# Mutating a minibinder against a Trm112 family protein

Our target was a Trm112 family protein from Pseudomonadota.

Target sequence: MDTKHLDMIVCPVTKSPLQHLDSERLAQMNTAIDAGGVHNHAEQSVSESLGEALVTHDGRVIYPIVDGIPILLEEESIDWNQIVE

Starting minibinder: SKSIKEVADELAELFKKILGADNVEAEIEVEGDNIYVMQYIYQGKNAIELRLGPHHKNTPPEEVRKKVMEQFEERREFIKKLVEKAKEIEARR

Modelled complex:
């Protein structure tokens, strides 16, 4: 995803700025996805590992990026707390 | 002359037509001496939020219009793809 777009888009839940999820946290998330324990806000199982994602500044709300397009929808968001808890 | 809010509302109507969205609404967000023109793009049950700025709070309304249009045009295809992805997800449900 082109970084020039980050200044324009915001989290639809918190209205906060978004940044790329770093590679270490992305790997932790993908490990949890592979184990089958990750659900989005709509309670749908997340079954495919992510190549990229965006996250709020506080590290809490994660949005998948698919084919370079972030899915900026609350129902598709992933709460980071399920990854570390 | 038009206020910044009136300019933002007119831009929302234009963006609604360009994007083929169900609705677009504008709001002015204030952060210190700066403002942002918010555009809330509604598609089904979903809202995509664009934050267009910053602009100094004393910027003439027609200059705000010009700068917001430039920001939108620079990213028009990306914004269209955001809306298209939301439509695809809505259609899956």
């Amino acid at each position: 995803m082109d970084t020039k777009h980050l200044d324009m888009i915001v989290c639809p839940v918190t209205k906060s700025p978004l940044q790329h999820l770093d590679s270490e946290r992305l790997a932790q998330m993908n490990t949890a996805i592979d184990a089958g324990g990750v659900h989005n806000h709509a309670e749908q199982s997340v079954s495919e590992s992510l190549g990229e994602a965006l996250v709020t500044h506080d590290g809490r709300v994660i949005y998948p990026i698919v084919d370079g397009i972030p899915i900026l929808l609350e129902e598709e968001s992933i709460d980071w707390n399920q990854i570390v808890e | 002359s038009k206020s910044i809010k009136e300019v933002a509302d007119e831009l929302a109507e234009l963006f609604k037509k360009i994007l083929g969205a169900d609705n677009v609404e504008a709001e002015i967000e204030v952060e210190g001496d700066n403002i942002y023109v918010m555009q809330y793009i509604y598609q089904g049950k979903n809202a995509i939020e664009l934050r267009l700025g910053p602009h100094h709070k004393n910027t003439p309304p027609e200059e705000v219009r010009k700068k917001v249009m430039e920001q939108f045009e620079e990213r028009r295809e990306f914004i269209k793809k955001l809306v298209e992805k939301a439509k695809e997800i809505e259609a899956r449900r």

All the structures and outcomes here were computed, and none was measured in an experiment.

## Glu74Tyr

We begin in the binder's second helix, where Glu74Tyr was predicted to be harmful relative to the starting design. The glutamate had only grazed the target's Lys4, whereas the tyrosine packed against it. So why did closer contact not pay? Perhaps a negative charge near that lysine was worth more than a ring lying against it. We kept the starting design.

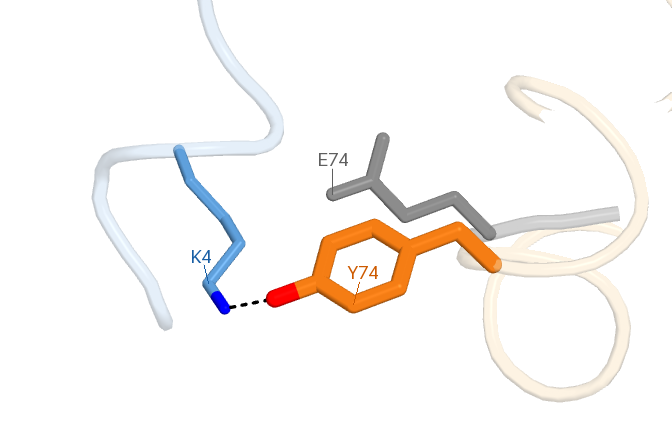
Glu74Tyr beside the target's Lys4, with the old side chain in gray, the new one in orange and target residues in blue. These views use one predicted model apiece and draw its polar contacts as dashes; the discussion ignores those that don't recur across predictions.

## Lys85Glu

Further along the same helix, Lys85Glu was predicted to be very harmful. The lysine had rested against the target's Ile71, but with glutamate the complex could no longer be modelled with confidence. Lysine has a long hydrocarbon stem that can cover a nonpolar neighbor. Glutamate is shorter, and it may also have been repelled by this rather acidic target. The starting design stood.

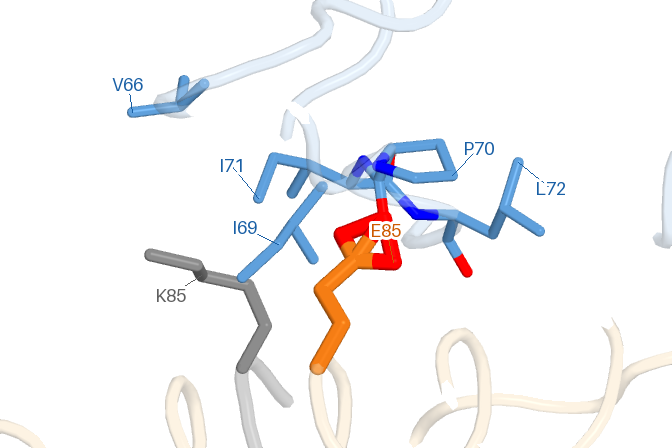
Lys85Glu with the target's Val66, Ile69, Pro70, Ile71 and Leu72.

## Asn46Glu

On the binder's third strand, Asn46Glu was predicted to be helpful. Asparagine had simply packed against the target's Leu73. Glutamate kept that contact, reached the target's Glu75 and accepted a hydrogen bond from the backbone of the target's Glu74.

Notice that this put two negative charges close together. A carboxylate is a good partner for backbone NH groups at the start of a helix, however, and that benefit apparently outweighed the repulsion from Glu75. This became the best design so far.

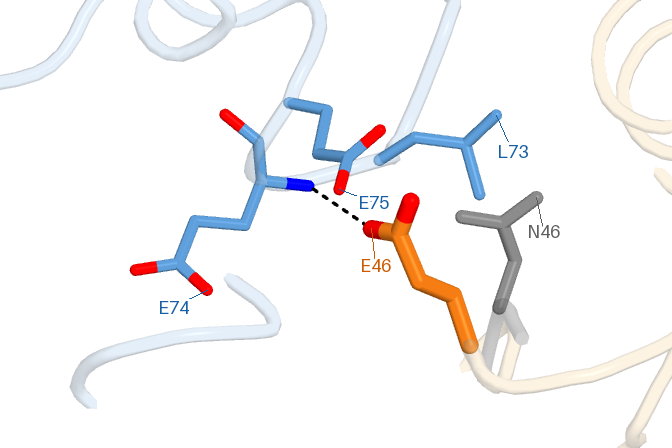
Asn46Glu next to the target's Leu73, Glu74 and Glu75.

## Leu82Trp

The prediction for Leu82Trp, in the second helix, was strongly harmful. Leucine had nestled against the target's Pro70 and Leu72, and the tryptophan design gave no reliable placement on the target. Both side chains are hydrophobic, so the likely problem was size: a rigid double ring may not fit where leucine did. We kept the leucine.

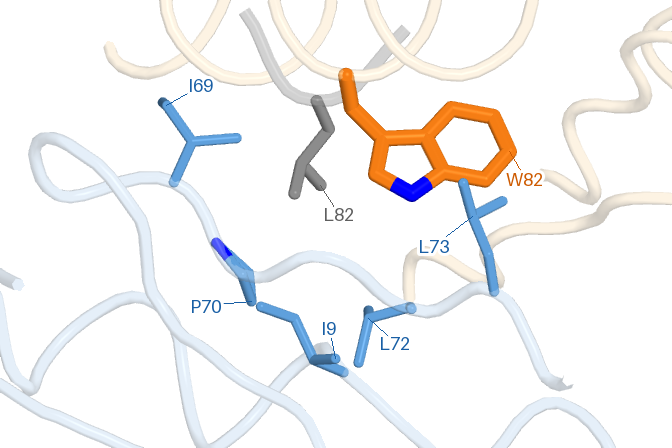
Leu82Trp among the target's Ile9, Ile69, Pro70, Leu72 and Leu73.

## Arg75His

Arg75His, also in the second helix, was predicted to be helpful. The arginine had formed a salt bridge with the target's Asp7, hydrogen-bonded to the backbone of Lys4, and packed against His5 and Met8. Histidine gave up both polar links, but it packed against Lys4, His5 and Met8 and made a hydrogen bond to His5.

A compact ring may suit this target helix better than a long, flexible chain, and an exposed salt bridge can be cheap to lose. The best design so far now carried both Glu46 and His75.

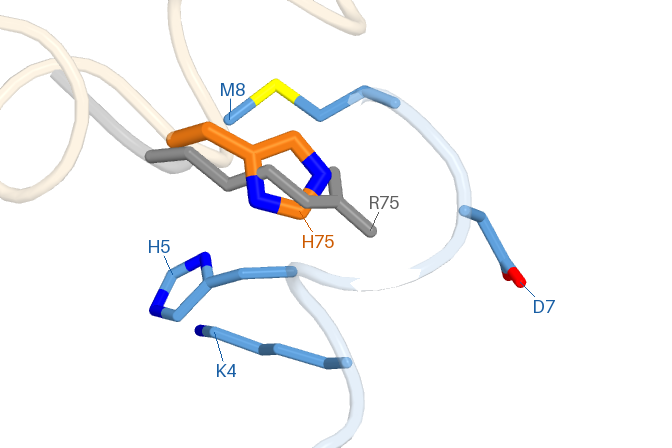
Arg75His facing the target's Lys4, His5, Asp7 and Met8.

## Leu52Val

Back on the third strand, shortening a side chain with Leu52Val was predicted to be harmful. Leucine had touched the target's Met8, while valine made no lasting contact with the target.

New contacts did appear elsewhere. The binder's Glu49 formed a backbone hydrogen bond with the target's Val10, its Leu50 met Ile9, and its Gln71 met Met8. These evidently did not make up for the change, which suggests that leucine's extra reach mattered. Leu52 stayed.

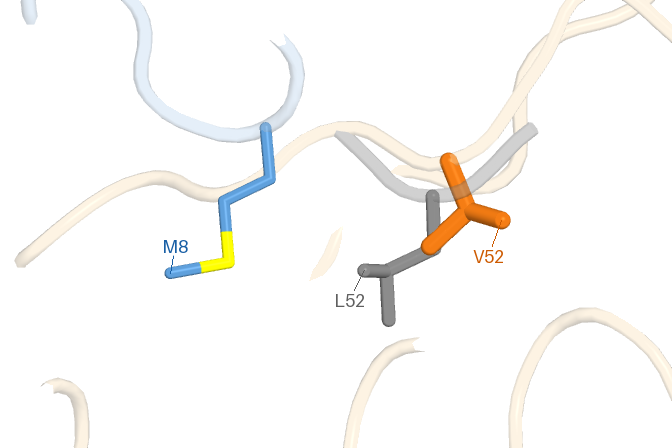
Leu52Val near the target's Met8.

## Phe78Tyr

Phe78Tyr added just a hydroxyl group in the second helix, and it was predicted to be harmful. Phenylalanine had sat among the target's Met1, His5, Met8, Ile69 and Pro70. Tyrosine lost Met1 and kept the rest. These surroundings are largely nonpolar, so the hydroxyl may have been shielded from water without finding a partner. We retained the phenylalanine.

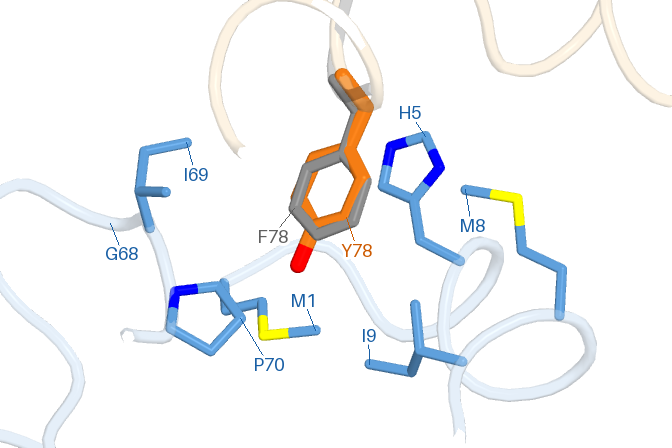
Phe78Tyr with the target's Met1, His5, Met8, Ile9, Gly68, Ile69 and Pro70.

## Glu46Asn

With His75 in place, restoring the original strand residue through Glu46Asn was predicted to be harmful. In the best design so far, Glu46 packed against the target's Leu73 and Glu75 and hydrogen-bonded to the backbone of both Glu74 and Glu75. Asparagine held on to Leu73 alone. Removing the charge clash thus brought no net gain, consistent with the backbone bonds being worth more. Glu46 remained.

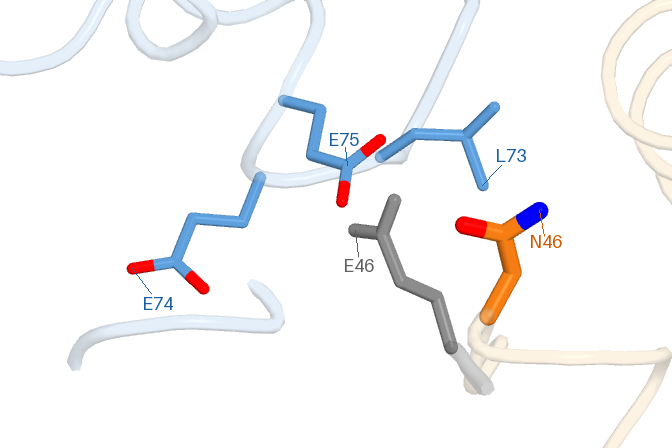
Glu46Asn beside the target's Leu73, Glu74 and Glu75.

## Glu46Tyr

An aromatic ring at the same position, Glu46Tyr, was predicted to be very harmful. Tyrosine packed against the target's Leu73 and hydrogen-bonded to Glu75, but glutamate's bonds to the backbone were gone.

The binder's Leu50 gained contact with Met8, while its Ala86 came away from Leu73 and its Arg93 stopped packing against the target's Glu75. The bulky ring may have disturbed its neighbors as well as sacrificing the backbone bonds. We set this design aside.

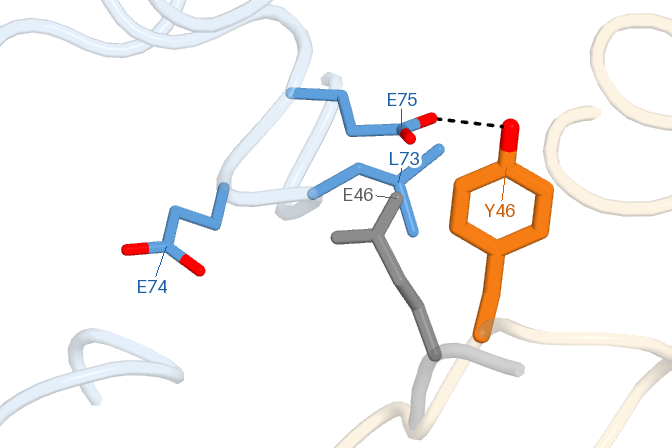
Glu46Tyr against the target's Leu73, Glu74 and Glu75.

## Glu46Trp

For Glu46Trp, too, the predicted effect was strongly harmful. Tryptophan lay against the target's Ile71 and Leu73, with none of glutamate's hydrogen bonds. The binder's Glu49 traded packing against Pro12 for Val10, and its Leu50 gained Met8. Meanwhile, Phe78 lost the target's Ile69 and Leu82 lost Leu72.

Taken together, the variants suggest that position 46 needed a slender hydrogen-bond acceptor long enough to reach the backbone. Glutamate was again retained.

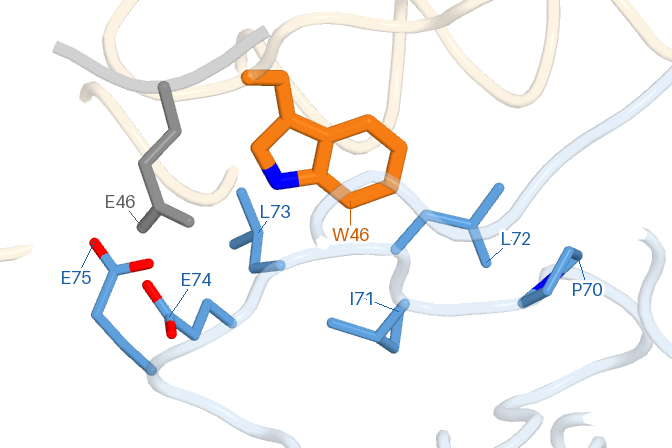
Glu46Trp along the target's Pro70, Ile71, Leu72, Leu73, Glu74 and Glu75.

## Ala86Val

In the second helix, Ala86Val was predicted to be harmful. Alanine had packed against the target's Leu73, yet the larger valine only brushed it. The binder's Glu46 also lost its backbone hydrogen bonds and its packing against the target's Glu75. Valine's branch may have wedged the surfaces apart, so that a small mutation cost contacts on another part of the binder. Alanine stayed.

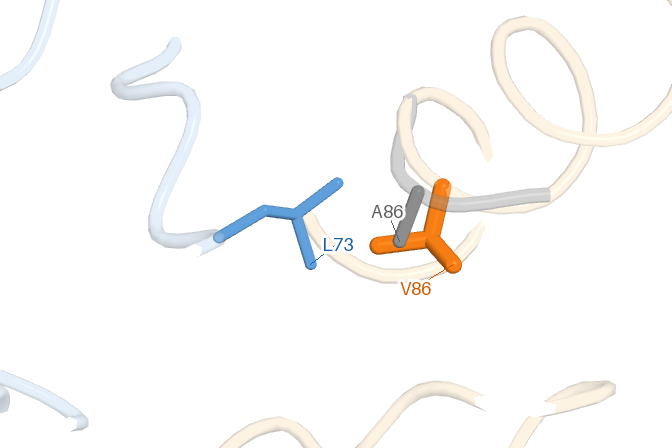
Ala86Val next to the target's Leu73.

## Leu50Glu

Introducing a charge on the third strand with Leu50Glu was predicted to be very harmful. Leucine had made only slight contact with the target's Met8 and Ile9. Glutamate packed against Met8, and the binder's Phe78 picked up Ile9, but Glu46 again lost its backbone bonds and its packing against the target's Glu75.

A charge in these nonpolar surroundings was probably costly, and leucine may also have supported the binder's own fold. We did not carry this mutation forward.

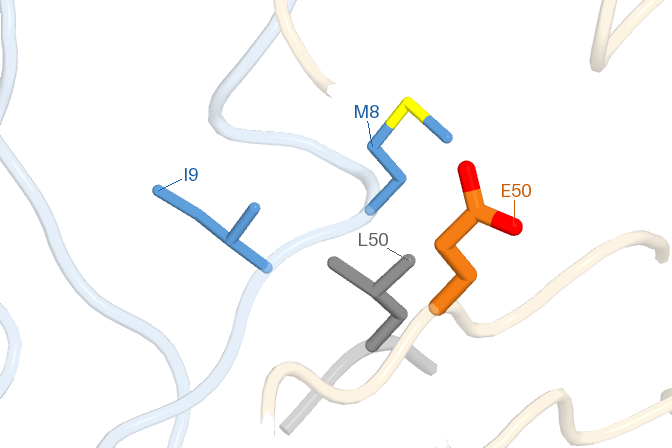
Leu50Glu near the target's Met8 and Ile9.

## Glu49Leu

One position earlier, Glu49Leu removed a charge and was predicted to be helpful. Glutamate had packed against the target's Pro12 and formed a salt bridge with Lys15. Leucine lost the bridge but covered both Val10 and Pro12. Shielding that nonpolar patch from water plausibly counted for more than the ion pair. Leu49 joined Glu46 and His75 in the best design so far.

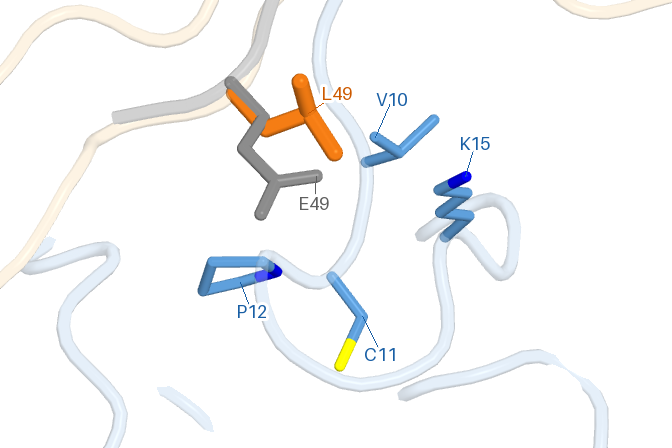
Glu49Leu with the target's Val10, Cys11, Pro12 and Lys15.

## Glu29Asp

On the binder's first strand, Glu29Asp was predicted to be harmless, with no clear gain either. Both acids sat at the fringe of the target's Lys15. With the charge preserved and so little contact at stake, length seemed to matter little. We kept Glu29.

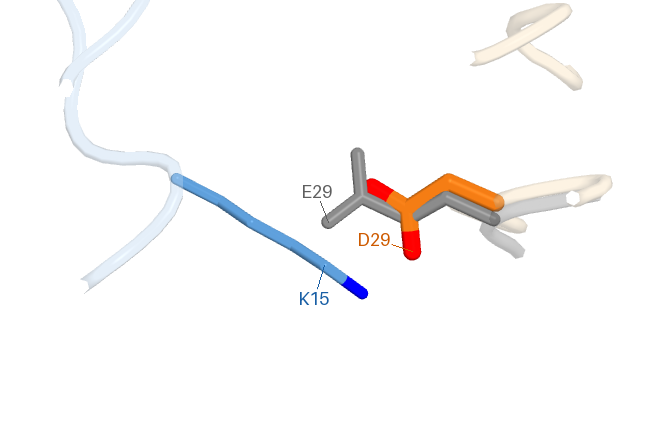
Glu29Asp near the target's Lys15.

## Lys85Arg

Returning to the second helix, Lys85Arg was predicted to be harmless and left the design about level. Lysine now lay against the target's Ile69 and Ile71. Arginine kept both, added Val66, and hydrogen-bonded to the backbone of Val66 and Ile69.

The contacts do not explain why those additions brought no benefit. Recalling the glutamate tried here, though, we can infer that a long, positive side chain suited the position. Lysine remained.

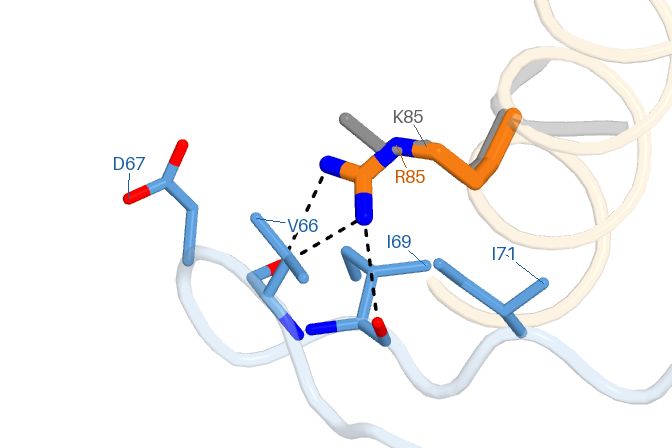
Lys85Arg alongside the target's Val66, Asp67, Ile69 and Ile71.

## Ile48Val

Trimming the third strand's side chain with Ile48Val was predicted to be harmless, making no appreciable difference. Isoleucine and valine each just skimmed the target's Leu72 and Leu73. Both are branched, nonpolar and comfortable in a strand, so the missing carbon probably did little at the interface. We kept Ile48.

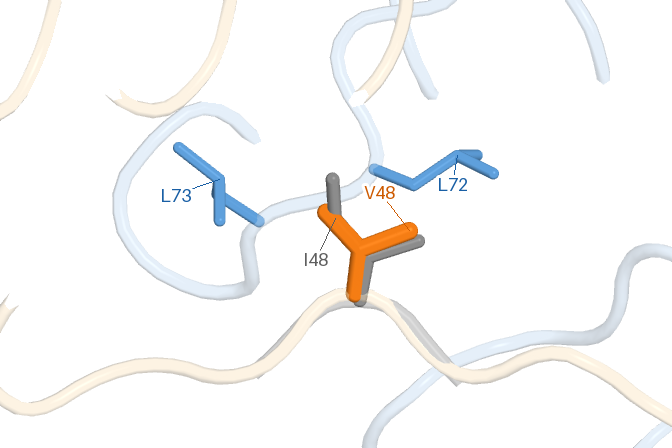
Ile48Val beside the target's Leu72 and Leu73.

## The final design

The best design overall combined Asn46Glu, Arg75His and Glu49Leu. It was predicted to be much better than the start, and its interface was modelled with confidence. In that model, the target's Lys15 formed a salt bridge with the binder's Glu27.

Final sequence: SKSIKEVADELAELFKKILGADNVEAEIEVEGDNIYVMQYIYQGKEAILLRLGPHHKNTPPEEVRKKVMEQFEEHREFIKKLVEKAKEIEARR

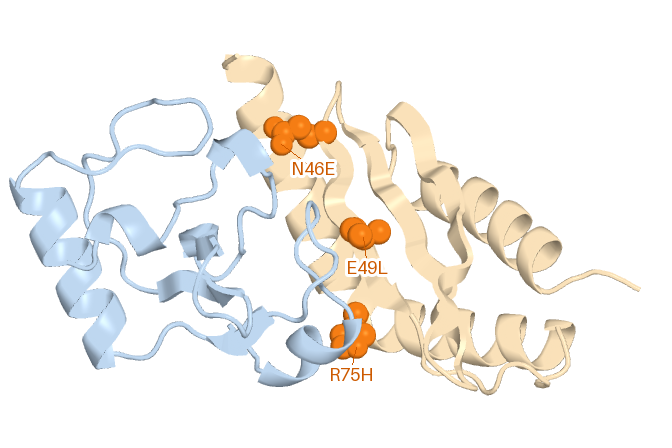
The whole final complex, with the target in pale blue, the binder in pale orange and the side chains that differ from the start as orange spheres.

## What this target wants from a binder

The predictions favored close-fitting nonpolar contact with the target's Met8 and its stretch from Ile69 to Leu73. The binder's second helix supplied this through Phe78, Leu82 and a small Ala86, supported by Ile79 and Ile89. That helix also did best with histidine at 75, against the target's Lys4 and His5, and with lysine or arginine at 85.

On the third strand, the predictions favored glutamate at 46, bonding to the backbone of the target's Glu74 and Glu75, and leucine at 49, covering Val10 and Pro12. Leucine was also preferred at 50 and 52, on either side of Arg51, whose backbone paired with the target's Met8. Positions 29 and 48 tolerated conservative swaps.

The changes they disfavored were extra bulk at 46, 82 or 86, a hydroxyl at 78, a negative charge at 50 or 85, a shorter side chain at 46 or 52, and tyrosine at 74. Across these models, a snug fit and well-placed backbone hydrogen bonds appeared to matter more than keeping every salt bridge or simply adding contacts.